# Mutating a minibinder against the PLK4 POLO box domain

The starting design is a 94-residue helical minibinder that lays its third helix across the POLO box domain of the serine/threonine-protein kinase PLK4 from Aedes aegypti.

Target: AMKKCTIAGVGTAVQLSQGVVQVQFLDGATLSLIPIEQGGGVTFSPAVGSPLQHYSTQDNDALLPASLREKIGQMPAILRELNA

Starting design: LEELLDRFERAVRSPRFRRYLRRLARAIRRFREVLREMGVENLPKFVQLGFNNVYIAAMQPNPNPRIVHRGFERMLRAAQRALREWRRRRRRRR

Structure prediction before any mutation:
Amino acid sequence: AMKKCTIAGVGTAVQLSQGVVQVQFLDGATLSLIPIEQGGGVTFSPAVGSPLQHYSTQDNDALLPASLREKIGQMPAILRELNA
Amino acid sequence: LEELLDRFERAVRSPRFRRYLRRLARAIRRFREVLREMGVENLPKFVQLGFNNVYIAAMQPNPNPRIVHRGFERMLRAAQRALREWRRRRRRRR
């Protein structure tokens, strides 16, 4: 991992050498942000044991589960700490 | 979001982005205008995701300036569409 941080009350984030940012949330959800040169979008699992699914930056919030939309809203704070 | 945008703006001022500096500066100003008018809370999450994807690409050790510029412009176009739709909904309320 190139960078790592822990955000109290939220979880742990790492940035891998290829630029992917992975977040393990305290509630069991996991999220990987994909750099645009690797296709962009996000892979997301809403809970421990749930399969990972990929969501793109298509034009419609309705295609994003509510749990994912909540985590996307938290990402600016997480990325701020990761690059601190 | 605004703090990340400030960091993004600083990152693209580096020599690596020199060929795209003016275009990126203009695009960033336009994105700030979208955020100022509609607010971060009204910005669709898929647009925020698009910005996040561009941001992490720009912050990696060896960013590709052309791809970062193109990605930011695509995200901006989505943001501007969202703004136009948001304005249309406001007009219906009189």

Nothing was tested at the bench: all structures and effects on binding are computed.

On helix 3, binder K45 and F46 make backbone hydrogen bonds to target D61, binder N53 bonds to the backbone of target I34 and G41, and binder L49 and I56 cover largely nonpolar surface. Helix 1 leans on target R80, and helix 4 reaches target I36 and E37.

Each variant is built on the current lead, initially this design. Mutations carry forward only when their variant takes the lead.

## N53→F/M59→S

Q: If N53→F/M59→S were the only difference from the current lead, would binding remain the same?

A: No, predicted binding would probably decrease. Phenylalanine lies against target L33, I34, I36, G41 and V42 but cannot replace asparagine's hydrogen bonds, a likely cost. Binder position 59 stays peripheral, though neither mutation is isolated.

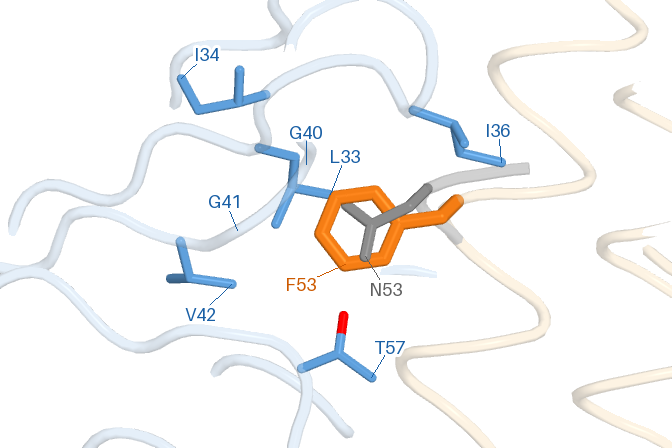
N53→F near target L33, I34, I36 and G41, with the old side chain gray, the new one orange and target residues blue. Only one of the repeated predictions is pictured each time, with dashes for its possible hydrogen bonds; the description keeps to bonds found in a majority of the models.

## V34→I/F46→I/G50→M/E73→M

Q: Would V34→I/F46→I/G50→M/E73→M hurt how this binder sticks?

A: No, it is predicted to help, and becomes the current lead. Binder I46 trades target Q58, D59 and N60 for T57, D61 and L64, keeping its backbone bond. Binder M50 supplies a side chain against target T57, which glycine hardly reaches. Closer packing may explain the gain, but the other two mutations, away from the interface, could contribute.

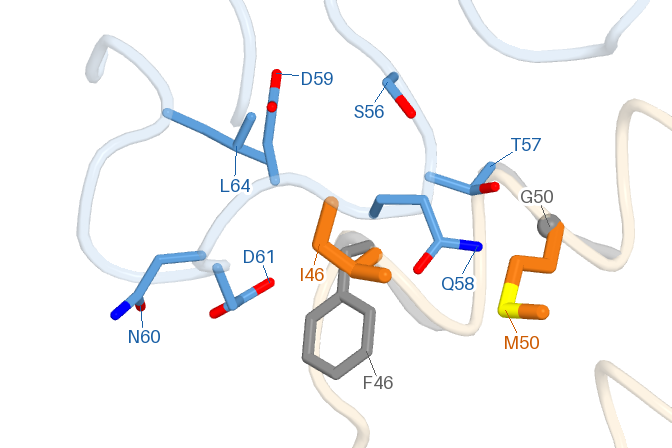
F46→I/G50→M beside target T57, D61 and L64.

## E2→L/Q60→L

Q: What does E2→L/Q60→L do to target engagement?

A: Little change is predicted. Binder position 2 has no steady contact either way, while leucine at loop position 60 loosens the contact with target G19. Binder R7 also releases target R80, apparently at little net cost.

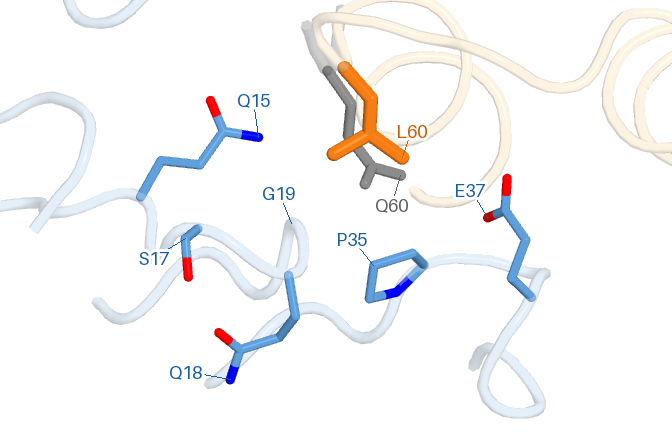
Q60→L near target S17, Q18, G19 and E37.

## K45→P

Q: Is the K45→P variant a poorer binder than the current lead?

A: Yes, it is predicted to be poorer. Proline still touches target R69 and I72 but has no backbone NH to donate. The lost hydrogen bond to target D61 is a plausible cause.

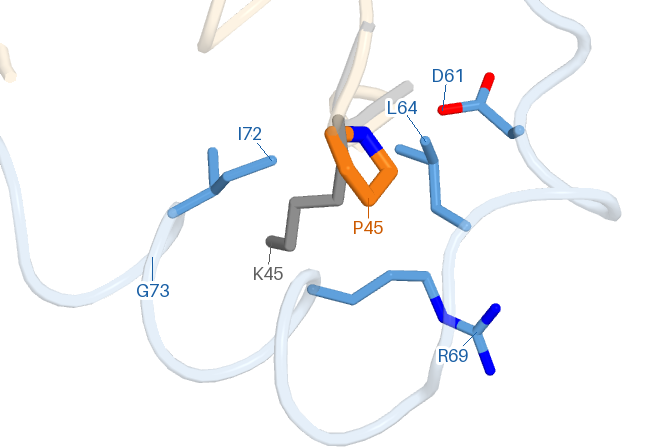
K45→P beside target D61, R69 and I72.

## Q48→L/M59→Q

Q: How does Q48→L/M59→Q compare with the current lead in affinity?

A: Its predicted affinity matches closely. Binder L48 adds nonpolar contact with target I72 and P76, while binder position 59 still only grazes target N83. Losses elsewhere, including binder Y55's packing against target N83, may offset the addition.

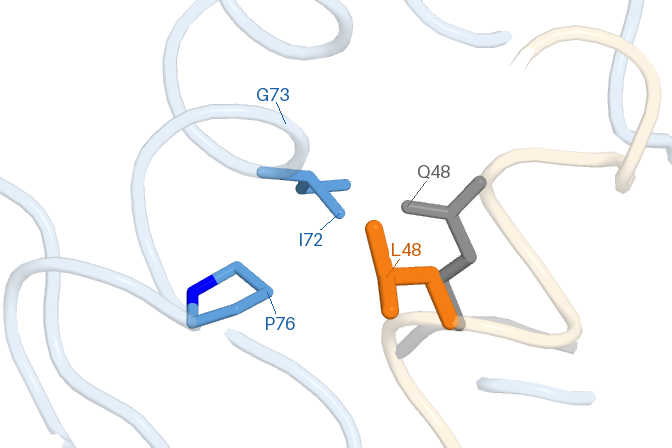
Q48→L beside target I72, G73 and P76.

## A57→N/I67→R

Q: With A57→N/I67→R as the only difference, would binding stay the same?

A: No, modelled binding probably decreases. Binder N57 gains a hydrogen bond to the backbone of target I36, but binder R67, on helix 4, loses I36 and keeps only target E37. Trading nonpolar cover of that isoleucine for polar groups may be unfavorable.

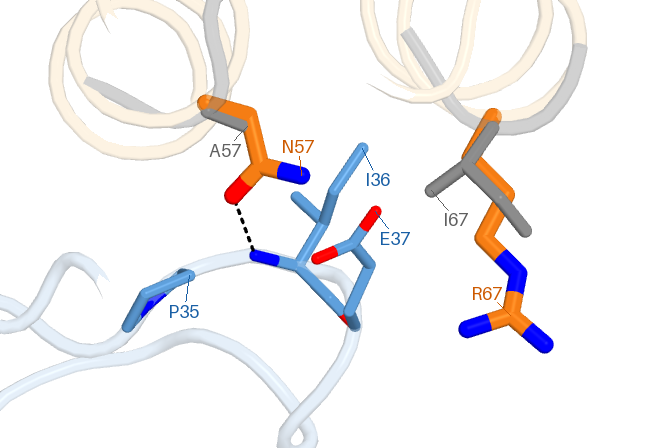
A57→N/I67→R around target P35, I36 and E37.

## K45→T/N53→F

Q: Would K45→T/N53→F hurt the binder's hold?

A: Yes, it is predicted to hurt badly. Binder T45 keeps the backbone bond to target D61 and adds another. Binder F53, however, gives up asparagine's bonds and settles against target V21, L33, I34 and P35. The binder shifts and helix 1 loses contacts, suggesting that those bonds help position it.

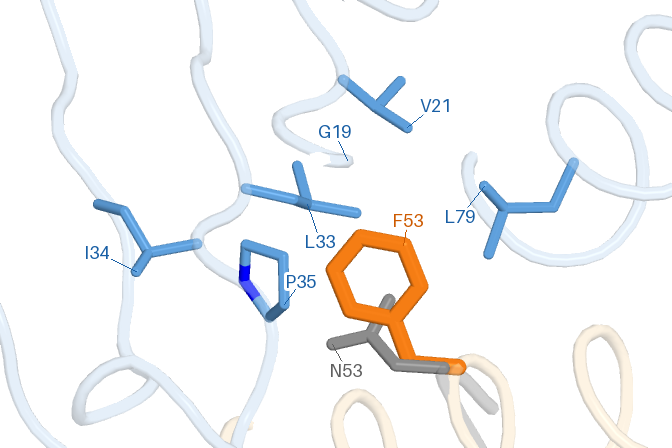
N53→F near target V21, L33, I34 and P35, with the old binder overlaid on the new pose.

## L49→M/N53→T

Q: What is the consequence of L49→M/N53→T for engagement?

A: Far weaker engagement is predicted, with the binder docked differently. Binder position 49 leaves target G41, V42 and T57 for the patch around V21 and L33. Binder T53 meets target L33 and M75 without the old hydrogen bonds. Threonine may be too short to make them, though either mutation could drive the move.

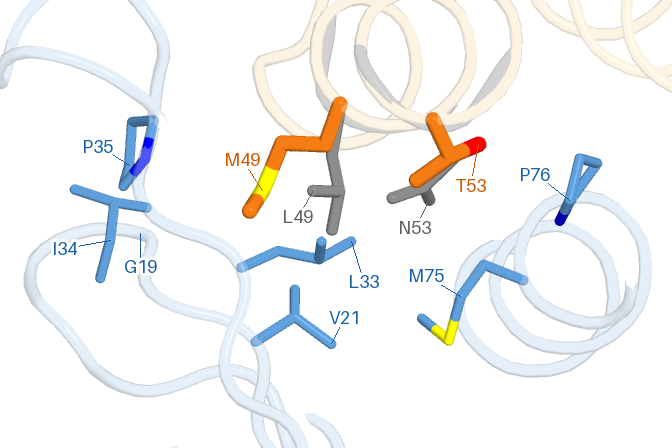
L49→M/N53→T near target V21, L33 and M75, with the old binder overlaid on the new pose.

## R7→W/L49→W/I56→L/I67→K

Q: Does R7→W/L49→W/I56→L/I67→K make a poorer binder?

A: Yes, it is computed to be far poorer. Binder W7 loses arginine's bonds to the backbone of target R80 and N83, binder L56 loses target P35 and L79, and binder K67 loses target I36. Bulky binder W49 touches more surface but may dislodge nearby binder N53, whose bond to target I34 disappears. The blame cannot be apportioned.

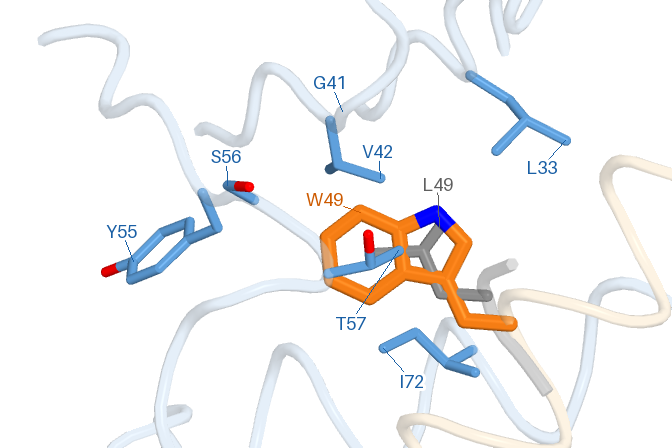
L49→W among target G41, V42, T57 and I72.

## K45→P/I46→H

Q: How does the affinity of K45→P/I46→H compare with the current lead's?

A: The prediction is a close match. Proline again forfeits its backbone bond to target D61, but binder H46 keeps its own and adds a side-chain bond to that aspartate. Since K45→P alone fares worse, histidine appears to compensate, perhaps through this bond.

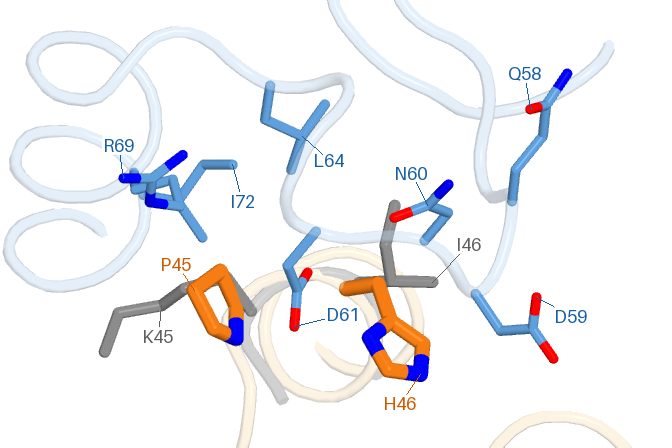
K45→P/I46→H beside target Q58, D59, D61 and R69.

## P44→R/I46→Y/L49→Y/I56→F

Q: Would binding be unchanged by P44→R/I46→Y/L49→Y/I56→F?

A: No, it is predicted to fall sharply. Larger residues replace binder P44, beside target D61, and three aliphatic contacts on helix 3. Crowding is conceivable, but the binder cannot be placed reliably, so contacts offer no explanation.

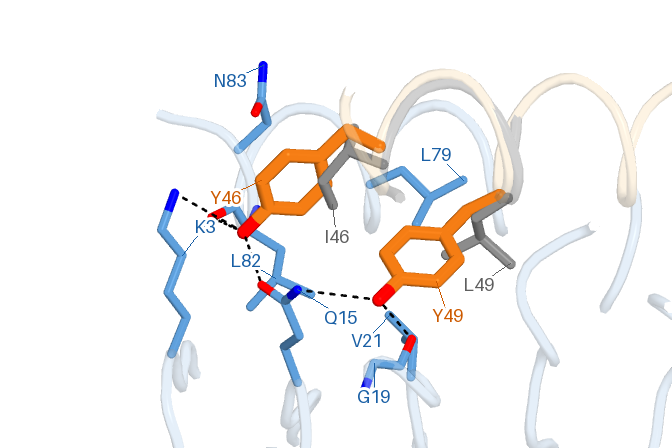
I46→Y/L49→Y with target V21, L79 and N83, the old binder overlaid on the new pose.

## Q60→N

Q: Would Q60→N hurt how the binder sticks?

A: No, no real effect is expected. The shorter amide only brushes target G19, suggesting that glutamine's contact there matters little. A new backbone bond between binder N53 and target I36 brings no evident net benefit.

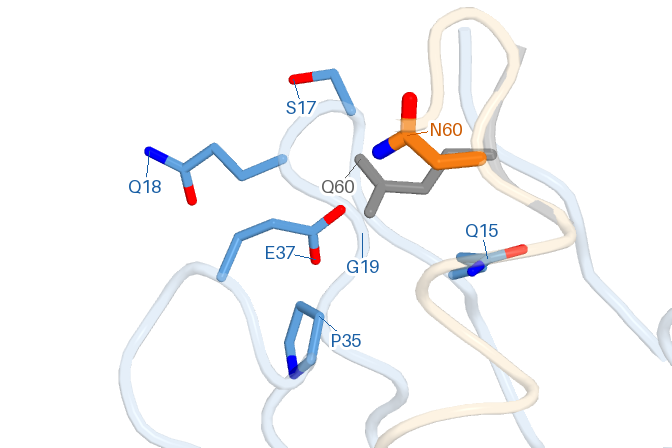
Q60→N near target S17, Q18 and G19.

## A57→F/Q60→W

Q: What follows for engagement from A57→F/Q60→W?

A: Much weaker engagement is predicted. Binder F57 presses on target P35 and I36, which alanine only skims, and binder W60 spreads over target M2 and Q15 through G19. Distant contacts, including binder R7 with target R80, are lost, so the rings may disturb the binder's seating.

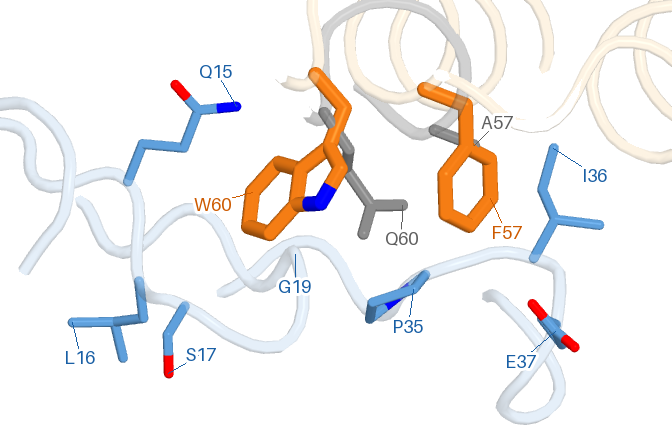
A57→F/Q60→W near target Q15, G19, P35 and I36.

## V68→I

Q: Is V68→I a poorer binder than the current lead?

A: No, it is predicted to be slightly better and takes the lead. The extra carbon brings this helix 4 residue just within reach of target I36 and E37. Backbone bonds appear from binder N53 to target I36 and from binder N64 to target E37. The former also appears with Q60→N, so the latter may matter more.

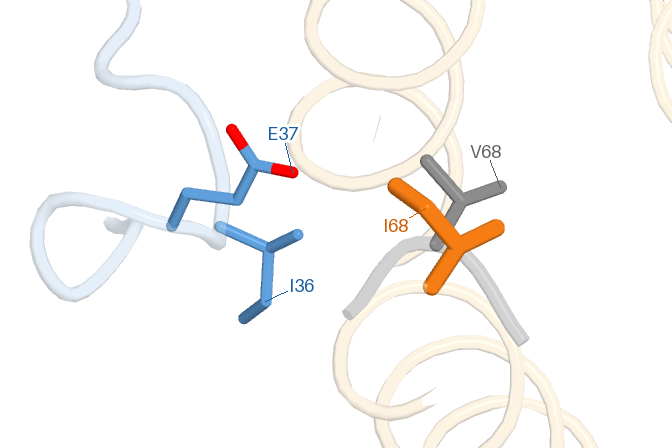
V68→I beside target I36 and E37.

## R7→E/P44→R/A57→E/I68→E

Q: Where does R7→E/P44→R/A57→E/I68→E stand against the current lead in affinity?

A: It is predicted to fall far short. No dependable docking emerges, so the new contacts are unknown. In the old arrangement, binder E57 and E68 would risk repulsion from target E37, and binder E7 could not donate arginine's hydrogen bonds.

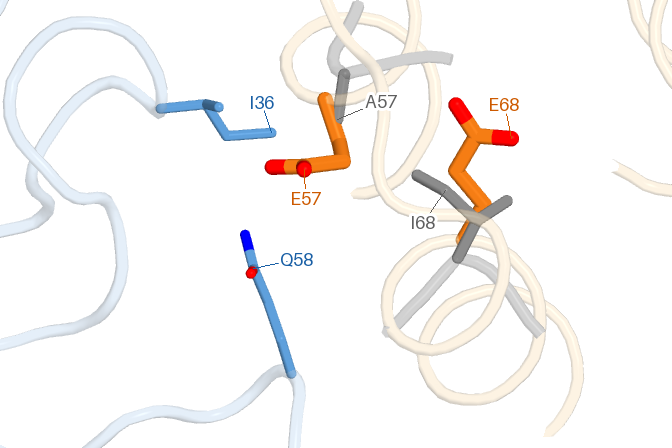
A57→E/I68→E with target I36 and Q58, the old binder overlaid on the new pose.

## V47→P/N52→L

Q: If V47→P/N52→L were the only difference, would binding remain the same?

A: No, it is predicted to increase, and the variant takes the lead. Binder L52 keeps target L33 and exchanges L79 for M75; leucine plausibly suits this nonpolar patch better than an amide. Binder P47 makes no lasting contact but may shape the start of helix 3, where binder I46 gains target D59 and N60. Neither mutation is tested alone.

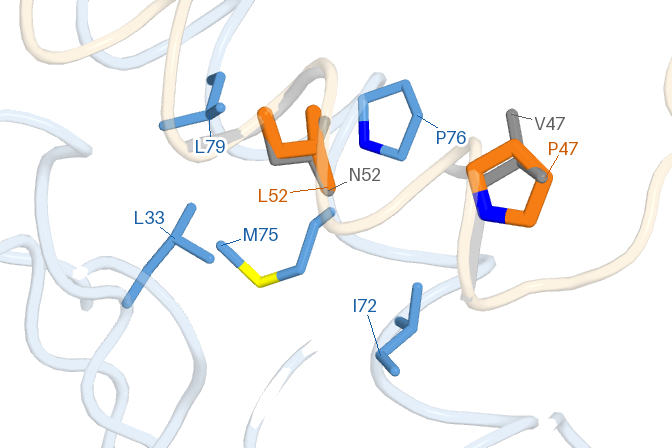
V47→P/N52→L with target L33, M75 and L79.

## What this target wants

The best design combines V34→I/F46→I/V47→P/G50→M/N52→L/V68→I/E73→M. It is predicted to bind far better than the start, with a confidently modelled interface.

Final design: LEELLDRFERAVRSPRFRRYLRRLARAIRRFREILREMGVENLPKIPQLMFLNVYIAAMQPNPNPRIIHRGFMRMLRAAQRALREWRRRRRRRR

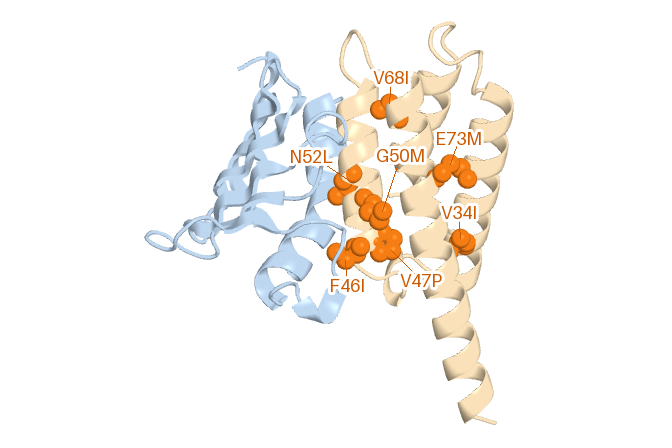
The final complex, with the target pale blue, the binder pale orange and side chains that differ from the start as orange spheres.

The predictions favor an interface carried by binder helix 3, with moderately sized nonpolar side chains: binder I46, L49 and M50 around target T57, and binder L52 and I56 around target L33. They also favor keeping the polar anchors, namely binder N53 against the target backbone and hydrogen bonds from binder positions 45 and 46 to target D61. On helix 4, isoleucines at binder positions 67 and 68 appear to suit target I36.

The predictions argue against replacing binder N53, using an uncompensated proline at binder position 45, loading the contact face with aromatic rings, or adding charges near target I36. Most of these cautions come from combined mutations, so they are less certain for any single position.